The site on this DUF1801 domain-containing protein posed a mixed chemical problem. Its helices presented methionines, isoleucines and an alanine among glutamates and arginines, and an adjoining loop carried a glycine, an arginine and a lysine. The binder, an antibody Fv, had to fit greasy and charged surfaces side by side.

Target sequence: MAENKTVKKNNSVEEFLGSVTDPMRKEQCLIINRMMEAITGRKAEMWGESIVGFGDYHYTYASGREGDFFRVGYAPRRQNLSIYIIAGFERYPDLMEKLGKYKTGKSCLYVNKLEDIDMNILSELIRRGFNHFEGIEIKDKTEPKNG

Starting Fv: VH: EVQLVQSGAEVKKPGASVKVSCKASGYTFTDYYIYWVRQAPGQGLEWIGEIDTETSTTNFNEKFKSRATLTVDTSTSTAYLELSSLRSEDTAVYYCARKPGDGYWGQGTLVTVSS VL: DIQMTQSPSSLSASVGDRVTITCKASQNVPLVLAWFQQKPGKAPKGLIRSASTLLSGVPSRFSGSGSGTDFTLTISSLQPEDFATYYCQQLRSALPTFGQGTKVEIK

Modelled complex:
């Protein structure tokens, strides 16, 4: 599956961030990187070619195929900063209401500038989203309900 | 069990250099950064810098950047701090610590700089 | 640079007392704050990361709270082994800075 990408052991987050040419975007990435490291207690790792991820959780499909995925992360994009909270946002409506100016997908916030959002609210989203996966393993990820 | 074991105390003269080692055990060395922090007698904690043990990428407090060198030897799971052009105000206990997670520190290495 | 200012610089308390130590940052530090304990002649020991997350093996009488610029470490019932100096540290900036420390002494 696409989310089952191999993480190269010698891929450097520092080299990746060094390739970000916009100084403002690079500084925003460094701020988020330090925030996620402190909140999660995990070292930043590359996931695929462009996502910096923190922590992991294990899952197994009904077929028996297995994989790992990151819990929270970010990616510098040309037009915005993508902030991934894999737990999603549906369980945190009180935080989303207060977060500020953003666009959202399923598990991702799209933020033009960090000044557009409340960083205290973002940090709480990261903490809760990361802890959502603490001590659990996702089994039968696509298992039909007919049990 | 996670351990960080540092080299022994050093006495140096002004202008000399010192190299402090920090040997890690009980975990995968390259999964964590090593931070270096010092504490002058009767003073608080001062961050010197960090090294990514996998890539050897470093980040420094500007105060030390011109005099401090951080290195690692992954084959021995050992991190090193070298501080050059020592002055009397560099007299301190030097600690290594594993980061992130903040739970594990070396026992400290006293470096005394005196004439 | 982000300055961290702890209050008080020192305090005296009795076993069983509730102890509160504050840490004020010169800039917003969104949960990126750790607390450490240091006993005389010993290395620092981590207590709390991310303002409120208790580290493994740390007694539940320790707790952390706060966000933004104002953070608090609380010891709900002080024990004899809690004599130490306590430090906060911000991890938001490229220069992680410590507070100046709060020394906790028994009456």

Every structure and every effect on binding described here was computed rather than measured. Numbering runs sequentially along each chain, with no antibody scheme applied. Binder residues are labelled heavy or light, and all others belong to the target. Each variant was made from the incumbent, the best design up to that point, and compared with it.

In the starting model, heavy Thr30, Tyr33, Asp52, Glu54 and Pro100 surrounded target Lys43. The light chain lay across the helices, around target Met35, Ala38, Ile39 and Met119.

## Variant 1: heavy Gly101Gln

For heavy Gly101Gln, the predicted consequence was much weaker binding. The glycine, in CDR-H3, had only grazed target Gly41, whereas glutamine rested against it. That added contact did not explain the loss, though the loop may have needed glycine's small size or backbone freedom. The starting design remained the incumbent.

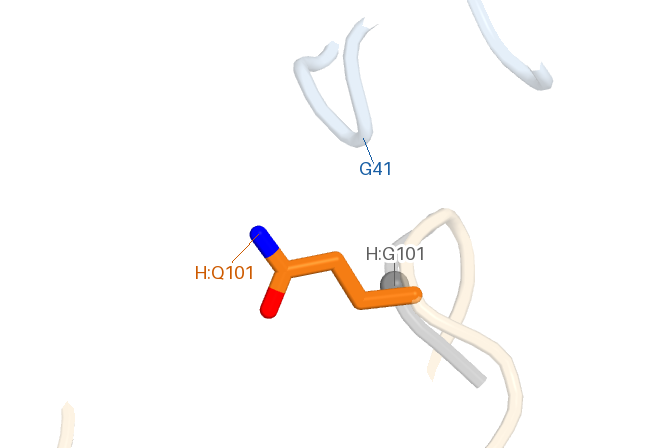
Heavy Gly101Gln beside target Gly41, with the old side chain in gray, the new one in orange and the target in blue. Here and below, any dashes link polar atoms that lie close in one sampled model; the discussion ignores those that don't recur across predictions.

## Variant 2: light Ala94Gly

Going by the model, light Ala94Gly likely diminished binding a great deal, and it was dropped. The CDR-L3 alanine had made only marginal contact with target Arg34, yet the variant could not be placed reliably on the target. So little contact hardly accounted for the result, and glycine may instead have made the loop too flexible.

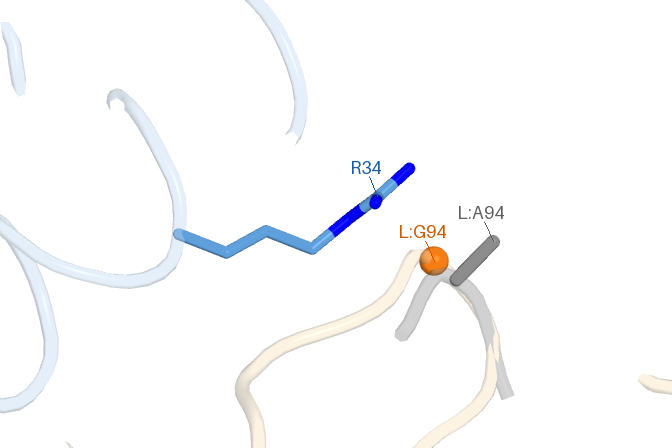
Light Ala94Gly near target Arg34, with the variant laid onto the earlier design's pose.

## Variant 3: heavy Tyr32Gly + heavy Pro100Asn

Heavy Tyr32Gly + heavy Pro100Asn came out of the calculation as probably a far worse binder. Heavy position 32, in CDR-H1, skimmed target Lys43 with either residue. Heavy Pro100 had lain along Gly41, Arg42 and Lys43, but asparagine kept only Gly41. A salt bridge appeared between heavy Lys99 and Glu37, evidently without compensating. Either change could have loosened its loop, and neither was kept.

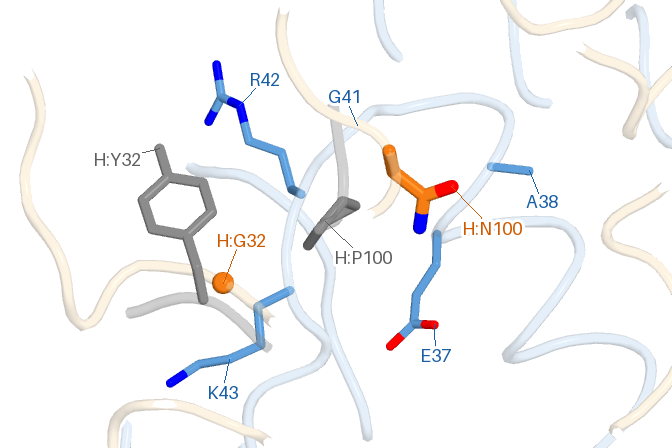
Heavy Tyr32Gly + heavy Pro100Asn with target Glu37, Ala38, Gly41, Arg42 and Lys43.

## Variant 4: heavy Tyr33Gly

The model estimated that heavy Tyr33Gly sharply reduced binding. This CDR-H1 tyrosine had hydrogen-bonded to target Glu37 and leaned against both Glu37 and Lys43. Glycine made no lasting contact, and heavy Pro100 also lost Arg42 and Lys43, which suggested that the ring supported neighbouring contacts too. Heavy Thr57 gained a hydrogen bond to Glu14, but the incumbent stood.

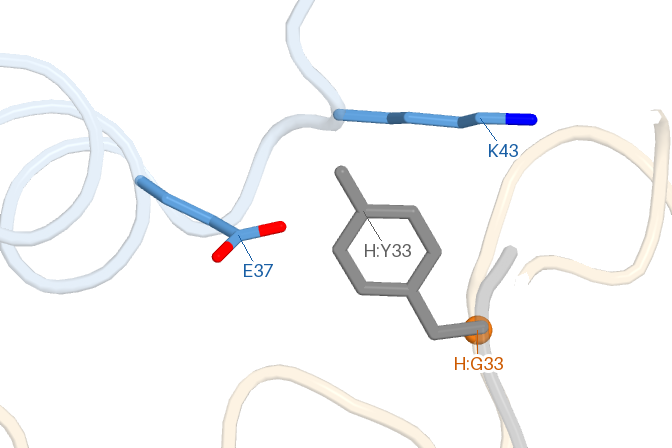
Heavy Tyr33Gly with target Glu37 and Lys43.

## Variant 5: light Pro30Glu + light Leu91Tyr

Light Pro30Glu + light Leu91Tyr was predicted to impair binding severely and was discarded. Light Pro30 in CDR-L1 had sat against target Met35, Met119 and Asn120, and light Leu91 in CDR-L3 against Ala38. The variant gave no trustworthy binding geometry. A charge beside the methionines and a large ring over the alanine were both plausible causes, and the pairing could not separate them.

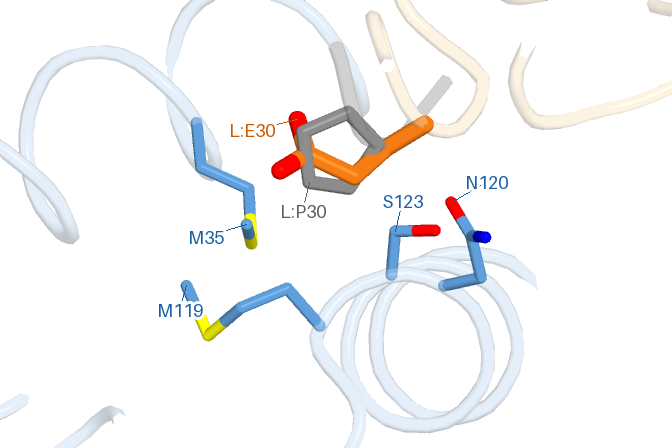
Light Pro30Glu with target Met35, Met119, Asn120 and Ser123.

## Variant 6: light Arg92Asn

With light Arg92Asn, predicted binding held about level. Both residues made a backbone hydrogen bond from CDR-L3 to target Arg34. Such a bond needs no particular side chain, so the arginine's length and charge apparently contributed little. The incumbent kept its arginine.

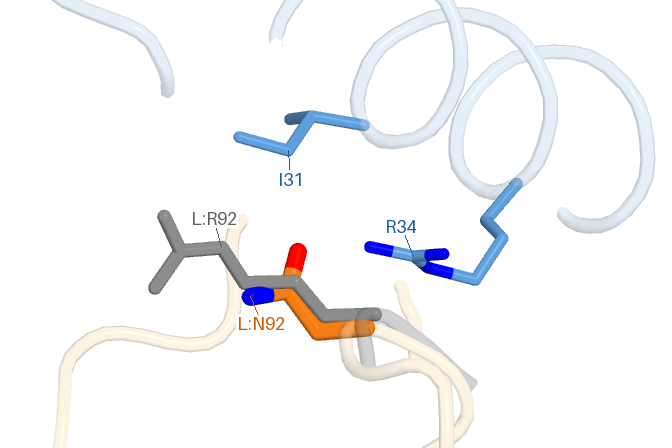
Light Arg92Asn with target Ile31 and Arg34.

## Variant 7: heavy Asp52Asn + light Arg92Phe

According to the model, heavy Asp52Asn + light Arg92Phe likely enhanced binding, and this variant became the incumbent. Light Phe92 preserved the backbone bond to target Arg34 and laid its ring against Ile31 and Met35, while light Pro30 lost touch with Met35.

In CDR-H2, heavy Asn52 traded the aspartate's salt bridge with Lys43 for hydrogen bonds to both Lys43 and Glu14. Heavy Thr55 and Thr57 also gained hydrogen bonds to Glu14. Removing a negative charge may have let that glutamate settle against the loop, while the phenylalanine covered nonpolar surface. Neither change was tested alone, so the credit belonged to the pair.

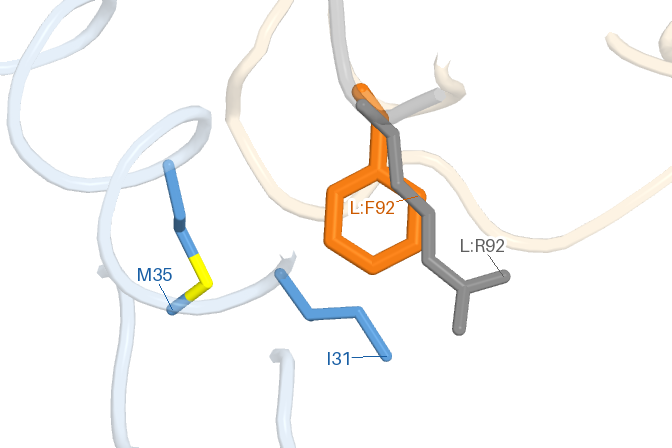
Light Arg92Phe with target Ile31 and Met35.

## Variant 8: heavy Tyr33Gly in the new incumbent

Heavy Tyr33Gly was computed to give probably a worse binder in this background too, and it was not kept. The tyrosine had rested against target Lys43, and glycine held no steady contact. Lys43 also lost its hydrogen bonds with heavy Thr30 and Asn52 and its salt bridge with heavy Glu54, pairing with heavy Asp31 instead. The ring therefore seemed to help hold the lysine among its polar partners.

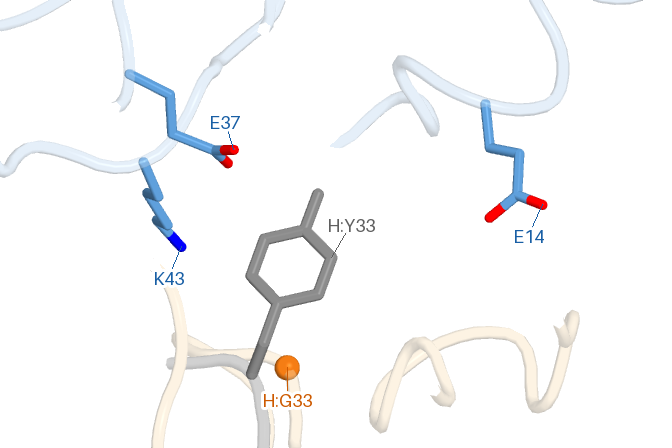
Heavy Tyr33Gly with target Glu14, Glu37 and Lys43.

## Variant 9: heavy Thr57Asn

By the model's estimate, heavy Thr57Asn left binding about the same. Threonine and asparagine at this CDR-H2 position both touched target Glu14 and hydrogen-bonded to it, so one small donor appeared to substitute for another. Light Leu31 picked up a contact with Glu124 to no evident benefit, and the incumbent was unchanged.

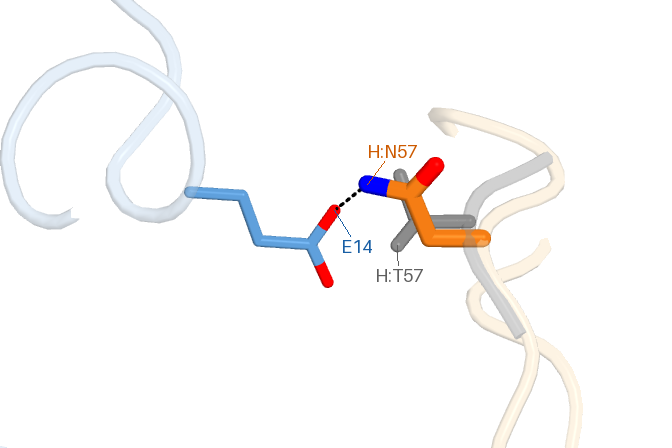
Heavy Thr57Asn with target Glu14.

## Variant 10: heavy Pro100Gln + heavy Gly101Gln

Heavy Pro100Gln + heavy Gly101Gln was expected to weaken binding greatly and was set aside. The proline had spanned target Glu37, Gly41, Arg42 and Lys43. Heavy Gln100 reached only Gly41, and heavy Gln101 found no stable partner. Heavy Asn52 also lost its bond to Lys43 and its close fit against Glu14. As in variant 3, a new salt bridge from heavy Lys99 to Glu37 brought no rescue. Since heavy Gly101Gln had fared badly alone, the proline's share of the loss was uncertain.

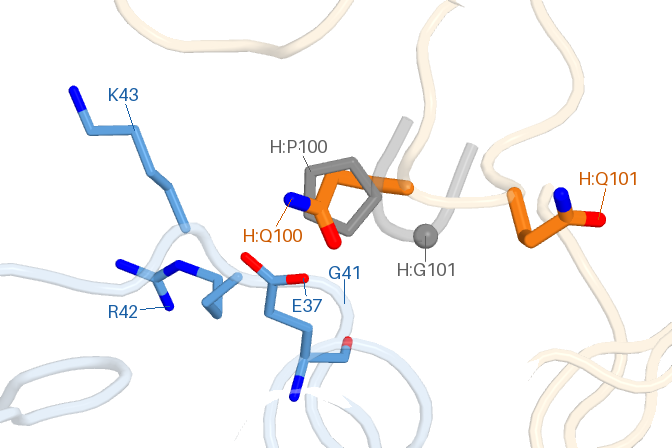
Heavy Pro100Gln + heavy Gly101Gln with target Glu37, Gly41, Arg42 and Lys43.

## Variant 11: heavy Glu54Trp + light Phe92Gln

The modelled consequence of heavy Glu54Trp + light Phe92Gln was a large drop in binding, so the incumbent stayed. The changes removed the CDR-H2 carboxylate that paired with target Lys43 and the ring that covered Ile31 and Met35. No dependable arrangement of the complex emerged. Both the charged and the greasy regions may have suffered, in unknown proportions.

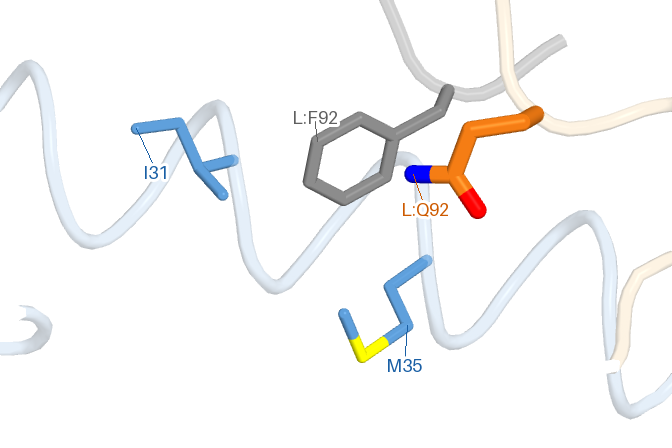
Light Phe92Gln with target Ile31 and Met35.

## Variant 12: heavy Gly101Val + light Leu91Asp

The prediction marked heavy Gly101Val + light Leu91Asp as probably a much poorer binder, and neither change was retained. Light Asp91 formed a salt bridge with target Arg34, which leucine had merely brushed, and light Pro30 regained Met35. However, heavy Val101 lost the glycine's faint contact with Gly41, and heavy Pro100 came away from Lys43. A disturbed CDR-H3, or the cost of stripping water from the aspartate, may have outweighed the new ion pair.

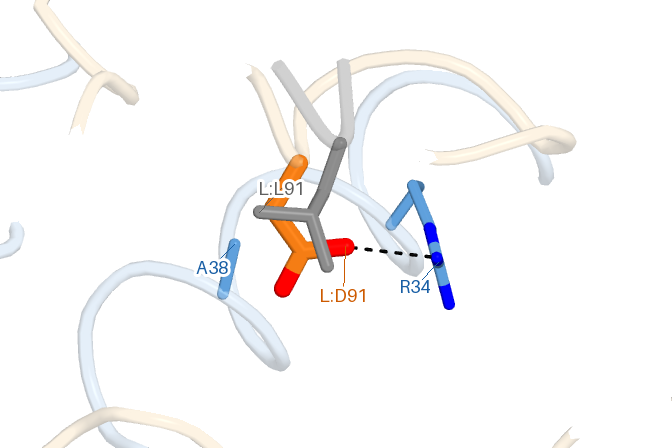
Light Leu91Asp with target Arg34 and Ala38.

## Variant 13: light Val32Ala

The model estimated that light Val32Ala boosted binding, and the change was carried forward. The CDR-L1 valine had pressed against target Met35 and Ala38. Alanine only just reached Ala38, while light Pro30 recovered its contact with Met35. One reading was that valine had crowded a patch now shared with light Phe92, and trimming it let its neighbours sit better.

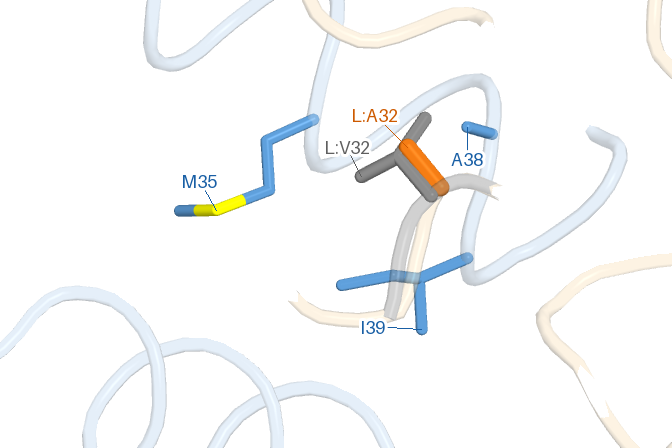
Light Val32Ala with target Met35, Ala38 and Ile39.

## Variant 14: heavy Thr57Leu

Heavy Thr57Leu probably made little difference to predicted binding and was not adopted. Leucine replaced the threonine's hydrogen bond to target Glu14 with simple side-chain contact. Together with variant 9, this suggested a tolerant position whose hydrogen bond was dispensable.

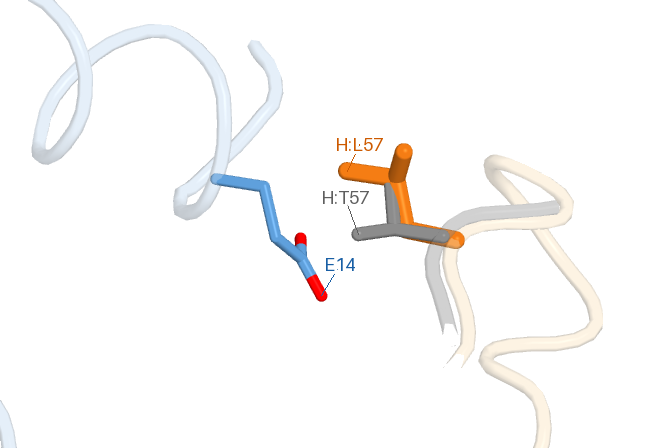
Heavy Thr57Leu with target Glu14.

## Variant 15: heavy Pro100Asn + light Leu31Thr

For heavy Pro100Asn + light Leu31Thr, computed binding worsened, leaving the incumbent in place. Heavy Asn100 hydrogen-bonded to the backbone of target Glu37 and touched Ala38 and Gly41, but gave up the proline's contacts with Arg42 and Lys43. Light Thr31, in CDR-L1, hydrogen-bonded to Ser123 but lacked the leucine's reach to Ile39 and Arg127.

Elsewhere, heavy Thr30 and Asn52 lost their bonds to Lys43, and heavy Asp31 came close to the like-charged Glu45. The new hydrogen bonds apparently did not repay these costs, although neither change could be blamed alone.

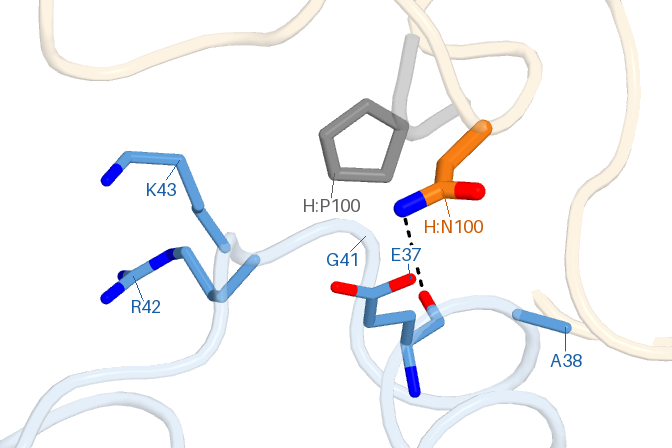
Heavy Pro100Asn with target Glu37, Ala38, Gly41, Arg42 and Lys43.

## What the predictions favored

The best design overall was variant 13, which carried heavy Asp52Asn + light Val32Ala + light Arg92Phe. It was predicted to bind far better than the start, and its interface was modelled with confidence.

Final Fv: VH: EVQLVQSGAEVKKPGASVKVSCKASGYTFTDYYIYWVRQAPGQGLEWIGEINTETSTTNFNEKFKSRATLTVDTSTSTAYLELSSLRSEDTAVYYCARKPGDGYWGQGTLVTVSS VL: DIQMTQSPSSLSASVGDRVTITCKASQNVPLALAWFQQKPGKAPKGLIRSASTLLSGVPSRFSGSGSGTDFTLTISSLQPEDFATYYCQQLFSALPTFGQGTKVEIK

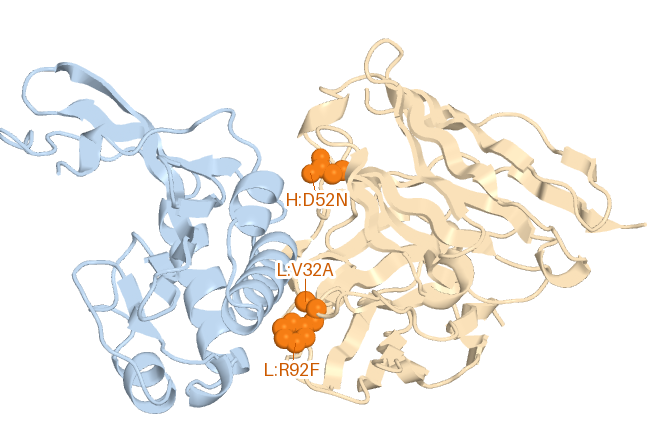
The whole final complex, with the target in pale blue, the binder in pale orange and the side chains that differ from the start as orange spheres.

On the heavy chain, the predictions favored enclosing target Lys43 with the ring of heavy Tyr33, the backbone of heavy Thr30, the charge of heavy Glu54 and a neutral amide at heavy 52. That amide also served target Glu14, along with heavy Thr55 and Thr57, though heavy 57 accepted asparagine or leucine as well. Every variant that altered heavy Pro100 or Gly101, beside the target loop, fared worse.

On the light chain, they favored nonpolar cover for the helices: light Phe92 over target Ile31, Met35 and Met119, light Pro30 against the methionines, light Leu31 reaching Ile39, and a small alanine at light 32. Polar residues secured the rim, with light Asn28 bonding to target Asn120, light Ser52 to Arg127, and light Arg49 to the backbone of Ile39 and Thr40.

The predictions argued against glycine at heavy 33 or light 94 and against added bulk at heavy 101. Less firmly, because the evidence came from paired changes, they also disfavored polar replacements at heavy 100 and light 30, 31 and 91, even where these brought a new hydrogen bond or salt bridge.